# Shaping a minibinder against 2-iminobutanoate/2-iminopropanoate deaminase

This site on 2-iminobutanoate/2-iminopropanoate deaminase posed a problem of mixed chemistry. It consisted mostly of loops, with charged side chains, exposed backbone and small nonpolar patches lying close together. A binder had to cover that surface while compensating polar groups for the water they lost. All structures and binding outcomes described here were computed predictions, not measurements.

Target sequence: MSIQRIDSGARMSQLVIHNSIAYLAGQVDETSVVGRPAGEQTANILKQIDTYLEKAGTDKTRLLTATIYLADMADFGAMNGAWEAWISPQGLPTRATVEAKLAGPEFTVEIVVTAAI

Starting binder, 71 residues: NLLKGLKLVIVKDNDFEYPALQLDLGTSDLDEAIKYAREVKKELQKKFGEYFRRAKRKDKNGKYYALFYQP

Predicted complex (target, then binder):
Amino acid sequence: MSIQRIDSGARMSQLVIHNSIAYLAGQVDETSVVGRPAGEQTANILKQIDTYLEKAGTDKTRLLTATIYLADMADFGAMNGAWEAWISPQGLPTRATVEAKLAGPEFTVEIVVTAAI
Amino acid sequence: NLLKGLKLVIVKDNDFEYPALQLDLGTSDLDEAIKYAREVKKELQKKFGEYFRRAKRKDKNGKYYALFYQP
Repeated sequence: MSIQRIDSGARMSQLVIHNSIAYLAGQVDETSVVGRPAGEQTANILKQIDTYLEKAGTDKTRLLTATIYLADMADFGAMNGAWEAWISPQGLPTRATVEAKLAGPEFTVEIVVTAAI
Repeated sequence: NLLKGLKLVIVKDNDFEYPALQLDLGTSDLDEAIKYAREVKKELQKKFGEYFRRAKRKDKNGKYYALFYQP
């Protein structure tokens, strides 16, 4: 089985496909600025995820896992608001949400998902 | 030439440093900045055949600049 790699840079790929599973790199809101609310960042991240799932030939009804990193757990409610507006009730993944210092000051949310194709 | 004016800088974020290509976007309007940076990212990726992550920040005069870097 071949490994497909999509949107590769110098040290990583944004999407890897192997054995009918899509593995996404951690997604941050690429349109963010310092101070953008976590709910808005989450919604933009979920749009980015939709795009990569489509490139893999799948969609959010087939999510397997989701890991959510928040710069501050006080944003848990705002993040969940956007998540619940987006997620399919018939396609709920496993999920973990934890606090972590993110790579840039403009990012308060980062989401890693896998999905079945 | 959308890539005219790109310059290599070292960005210092929190506890680490990384190289980036910086471009002044010439606007204080966020929507204009997002649109301009999106087009620059497309052209940059076409030129180098590589994915780049982008970020936008304000300078001391309230104008946006973009950073393009390898995540």

Each variant was built on the best design so far and compared with it, and changes were carried forward only when predicted binding improved.

## 1. Arg54 to Met

Binder Arg54, on strand 3, only grazed target Glu30 and Thr31. Changing it to Met was predicted to be advantageous, and this variant became the best design so far. Met54 packed against target Glu30, while binder Tyr51 lost its hydrogen bond to that residue. A flexible nonpolar side chain may have fitted the carbon portion of the glutamate better than arginine did.

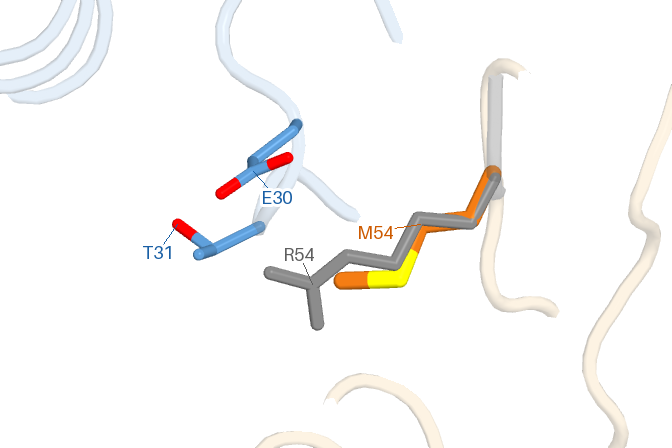
Binder Arg54 to Met near target Glu30 and Thr31, with the old side chain in gray, the new one in orange and target residues in blue. Here and below, any dashes link polar atoms that lie close in one sampled model; a bond that most other predictions lack is treated as absent in the text.

## 2. Ala55 to Ser

Binder Ala55, on strand 3, rested against target Glu106. With Ser in its place, predicted binding was essentially unchanged, so Ala stayed. Serine kept the packing and added a hydrogen bond to Glu106, which perhaps only repaid the cost of taking both groups away from water.

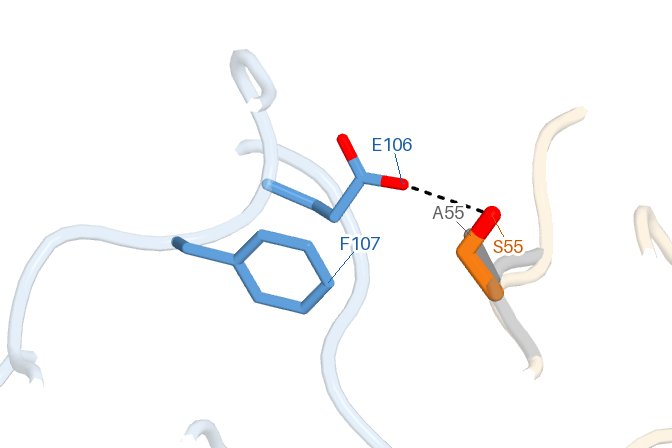
Binder Ala55 to Ser, with target Glu106 and Phe107.

## 3. Tyr51 to Ala and Tyr69 to Arg

Binder Tyr51, in a loop, lay against target Asp7 and Gln14 and shared a backbone hydrogen bond with target Ser8. Binder Tyr69, on strand 4, scarcely reached target Phe107. Changing them to Ala and Arg, respectively, was predicted to be severely damaging. The binder could no longer be placed reliably on the target. Loss of the Tyr51 packing was a plausible cause, but this variant could not separate the two changes.

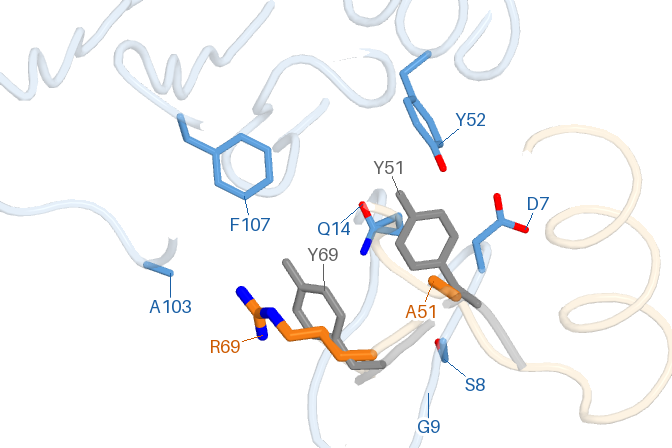
Binder Tyr51 to Ala and Tyr69 to Arg, with target residues including Asp7, Ser8, Gln14 and Phe107.

## 4. Tyr51 to Lys

Binder Tyr51, the loop residue meeting target Asp7, Ser8 and Gln14, was changed alone to Lys. The variant was predicted to bind far worse, and its position on the target was uncertain. Although lysine could in principle pair with Asp7, its flexible chain apparently could not replace a broad, rigid ring.

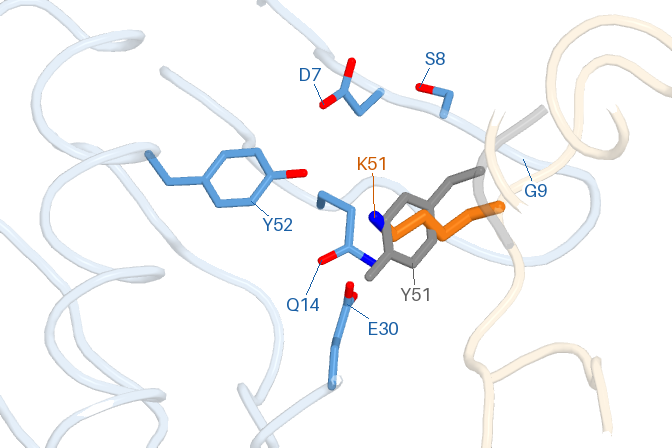
Binder Tyr51 to Lys, with target residues including Asp7, Ser8, Gln14 and Glu30.

## 5. Arg38 to Asn

In the best design so far, binder Arg38 on helix 1 formed a salt bridge with target Glu30. Changing it to Asn reduced predicted binding. Asn38 made no lasting contact, and binder Met54 lost its packing on Glu30, although binder Tyr51 regained its hydrogen bond there. Asparagine probably lacked the reach and charge to hold the glutamate in place.

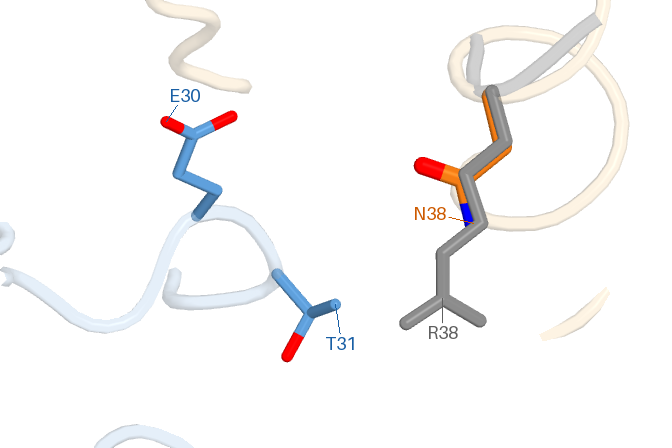
Binder Arg38 to Asn, with target Glu30 and Thr31.

## 6. Leu30 to Ala

Binder Leu30, on helix 1, made a nonpolar contact with target Val33. The Ala variant was a much poorer predicted binder. Ala30 had no stable contact with the target, and binder Lys56 lost its hydrogen bond to the backbone of target Glu30. Alanine was probably too short to reach the valine, loosening the hold on this target loop.

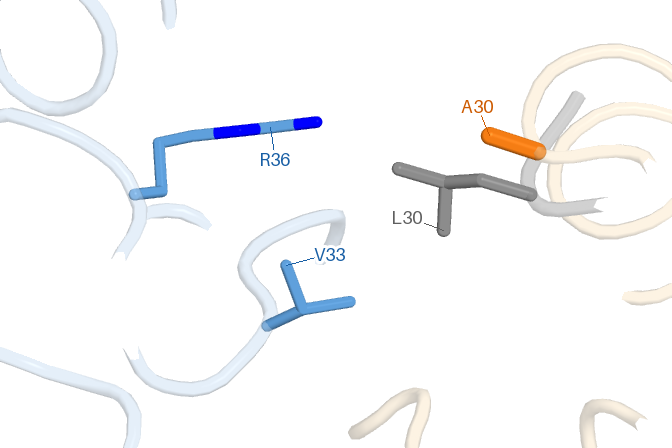
Binder Leu30 to Ala, with target Val33 and Arg36.

## 7. Arg57 to Tyr

Binder Arg57, on strand 3, leaned on target Pro105 and formed a salt bridge with target Glu106. A change to Tyr was predicted to diminish binding. Tyrosine packed against Glu106 and hydrogen-bonded to it, but the proline contact was gone. These neutral contacts seemed to be worth less than arginine's combination of charge and packing.

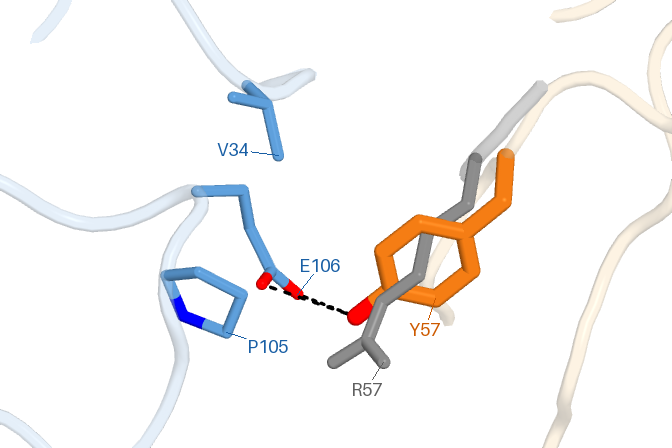
Binder Arg57 to Tyr, with target Val34, Pro105 and Glu106.

## 8. Gln70 to Ile

Gln70, in the binder's C-terminal loop, sat against target Gly9 and Ala10. It hydrogen-bonded to the backbone of Ala10, and its own backbone bonded to target Arg11. Changing it to Ile greatly reduced predicted binding.

Ile70 had no persistent partner, and the interface rearranged. Binder Asp13 and Ala55 gained packing on target Pro105 and Phe107, respectively, and binder Arg53 formed a salt bridge with target Glu110. Meanwhile, binder Leu30 left target Val33, binder Pro71 left target Met12, and binder Tyr51 lost its backbone bond to target Ser8. Glutamine's amide may therefore have helped to position the whole binder.

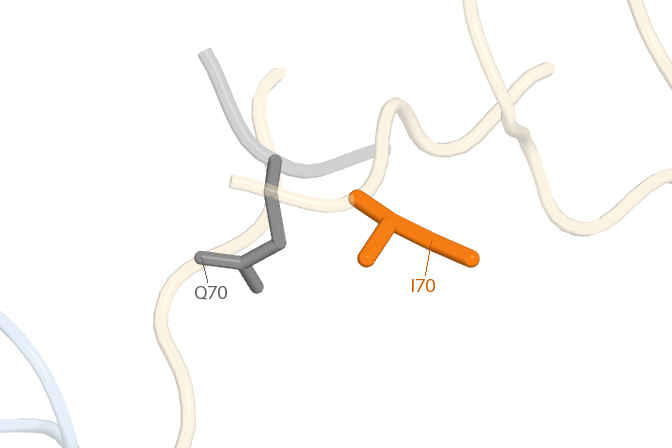
Binder Gln70 to Ile, with the old binder laid onto the new pose and no target residue near enough to draw.

## 9. Arg57 to Met

Binder Arg57, the strand 3 partner of target Pro105 and Glu106, was changed to Met. This variant was predicted to bind worse. Met57 did not engage the target consistently. Since neither tyrosine nor methionine matched arginine, the positive charge facing Glu106 was probably important.

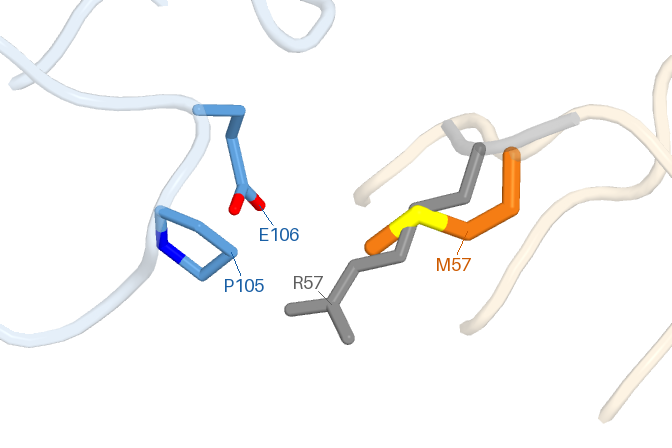
Binder Arg57 to Met, with target Pro105 and Glu106.

## 10. Tyr51 to Asn

Asn replaced binder Tyr51, whose loop position met target Asp7, Ser8 and Gln14. The change was predicted to be highly damaging, and no dependable bound arrangement emerged. Like alanine and lysine, asparagine retained the backbone atoms needed to bond with Ser8, suggesting that the tyrosine side chain was what seated this loop.

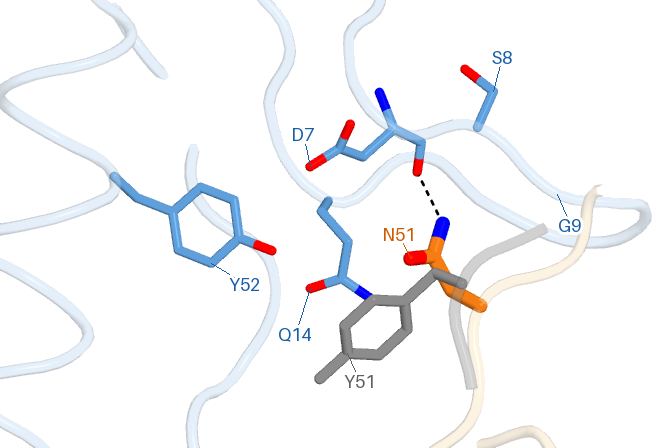
Binder Tyr51 to Asn, with target residues including Asp7, Ser8 and Gln14.

## 11. Gln70 to Leu

Binder Gln70, which held the target loop from Gly9 to Arg11, was changed to Leu. Predicted binding was sharply reduced. Leu70 found no steady contact, and the binder lost its Leu30 packing on target Val33, its Tyr51 backbone bond to target Ser8 and its Arg57 packing on target Pro105. Binder Val11 and Asp13 now met that proline, and Asp13 paired with target Lys101. The similar outcomes with Ile and Leu pointed to the missing amide more than to side-chain branching.

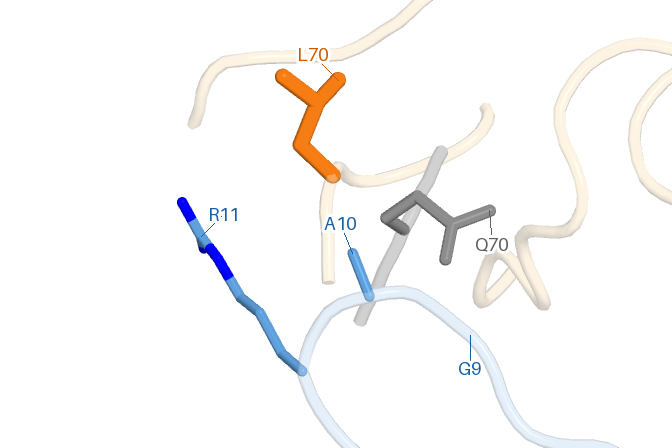
Binder Gln70 to Leu, with target Gly9, Ala10 and Arg11.

## 12. Arg53 to Phe and Pro71 to Asp

Binder Arg53, on strand 3, touched target Val28. The binder's terminal Pro71 lay against target Met12 and bonded through its backbone to target Arg11. Changing them to Phe and Asp, respectively, gave a poorer predicted binder. Both new residues packed against Met12, but their predecessors' contacts with Val28 and Arg11 disappeared, as did the packing of binder Gln70 on target Gly9. Those losses may have outweighed the gain, though neither change could be blamed individually.

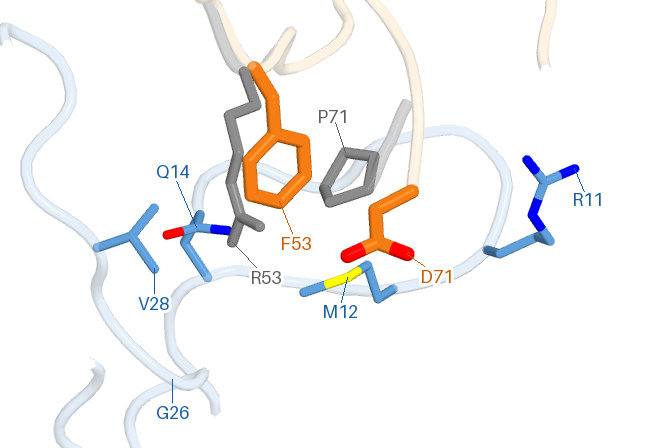
Binder Arg53 to Phe and Pro71 to Asp, with target residues including Arg11, Met12 and Val28.

## 13. Glu50 to Ala

Binder Glu50, in a loop, only brushed target Ser8, Gly9 and Ala10. A change to Ala was predicted to be tolerated, with no clear gain, and was not kept. Ala50 remained in marginal contact with Ser8 and Gly9, while binder Asp13 gained packing on target Pro105. The glutamate apparently contributed little.

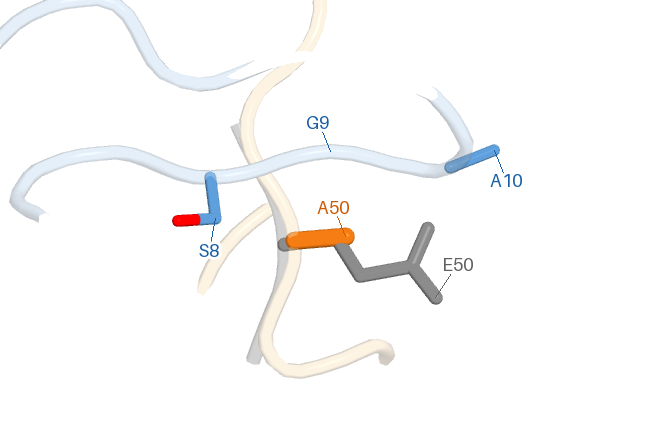
Binder Glu50 to Ala, with target Ser8, Gly9 and Ala10.

## 14. Lys56 to Ile

Binder Lys56, on strand 3, hydrogen-bonded to the backbone of target Glu30 and rested on target Thr31. Changing it to Ile was predicted to boost binding, and Ile56 joined Met54 in the best design so far. Isoleucine exchanged the old contacts for packing on target Val33. Covering this nonpolar side chain may have been worth more than the hydrogen bond, and isoleucine's preference for strands may also have helped.

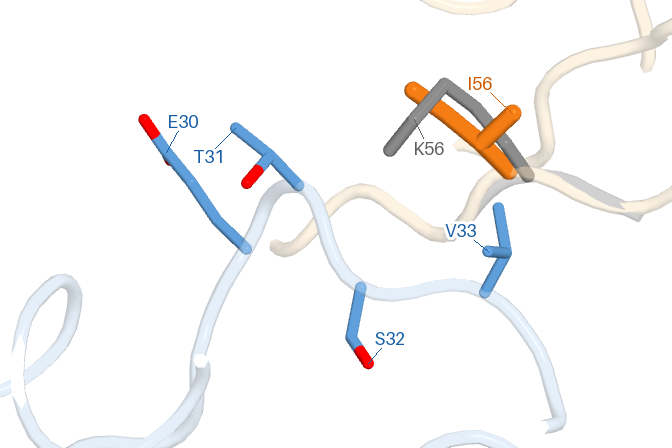
Binder Lys56 to Ile, with target Glu30, Thr31, Ser32 and Val33.

## 15. Asn14 to Asp and Glu50 to Leu

These binder loop residues made only glancing contacts, Asn14 with target Lys101 and Glu50 with target Ser8, Gly9 and Ala10. With Asp14 and Leu50, the variant was predicted to bind better, and both changes were carried forward. Asp14 formed a salt bridge with Lys101, and Leu50 settled against Gly9, where the lack of a side chain left the backbone accessible. The charge pairing, the packing or both could have supplied the gain, since neither change was tried alone.

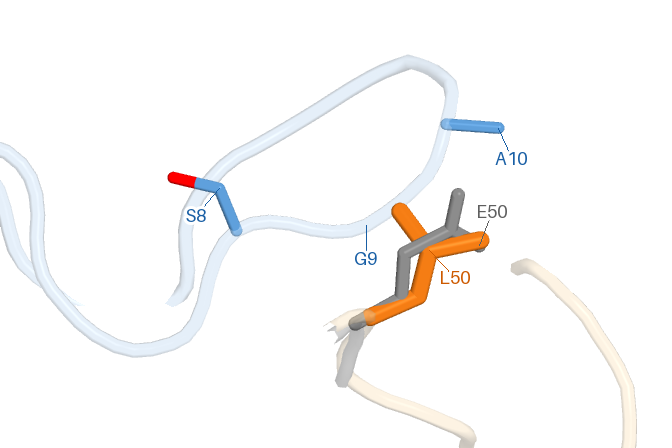
Binder Glu50 to Leu, with target Ser8, Gly9 and Ala10.

## 16. Leu30 to Phe

Binder Leu30, the helix 1 contact for target Val33, was changed to Phe. Predicted binding was reduced, so Leu stayed. Phenylalanine still met Val33 and also reached target Arg36, so the contacts alone did not explain the result. The larger, stiffer ring may have fitted less comfortably.

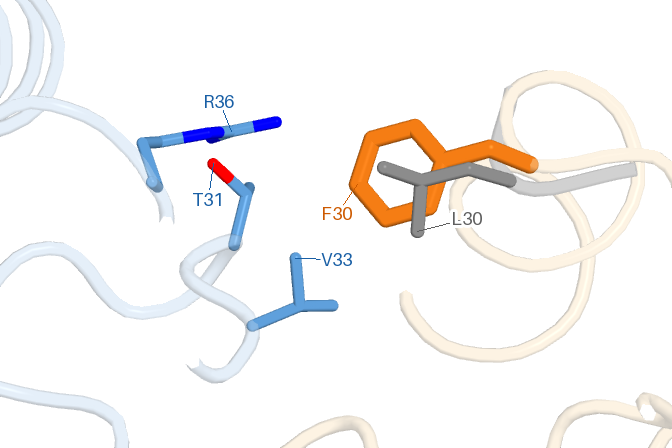
Binder Leu30 to Phe, with target Thr31, Val33 and Arg36.

## The final design and what the predictions favored

The best design overall was variant 15, which carried Asn14 to Asp, Glu50 to Leu, Arg54 to Met and Lys56 to Ile. It was predicted to bind far better than the starting binder, and its interface was modelled with confidence.

Final binder sequence: NLLKGLKLVIVKDDDFEYPALQLDLGTSDLDEAIKYAREVKKELQKKFGLYFRMAIRKDKNGKYYALFYQP

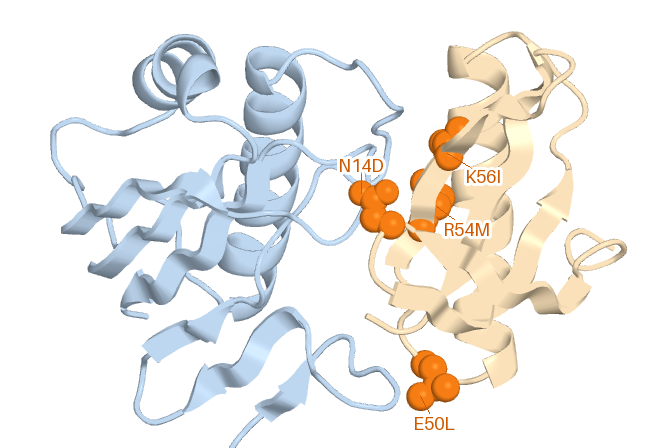
The whole final complex, with the target in pale blue, the binder in pale orange and side chains that differ from the start as orange spheres.

Among the binder positions tested, predicted binding depended most on Tyr51, Gln70 and Leu30. The predictions favored an aromatic tyrosine against target Asp7 and Gln14, a glutamine amide bonding to the backbone of target Ala10, and a medium-sized aliphatic side chain on target Val33.

Around these anchors, they favored complementary charges, with binder Arg38 facing target Glu30 and binder Arg57 facing target Glu106. They also favored nonpolar packing by binder Met54 on target Glu30 and binder Ile56 on target Val33. Binder Asp14 near target Lys101 and binder Leu50 on target Gly9 were supported only as a pair.

The predictions argued against replacing binder Tyr51 with small or flexible side chains, making Gln70 aliphatic, shrinking or enlarging Leu30, removing the salt-bridging arginines, or combining Phe53 with Asp71. An added contact did not by itself improve predicted binding, and every gain came with the anchors left in place.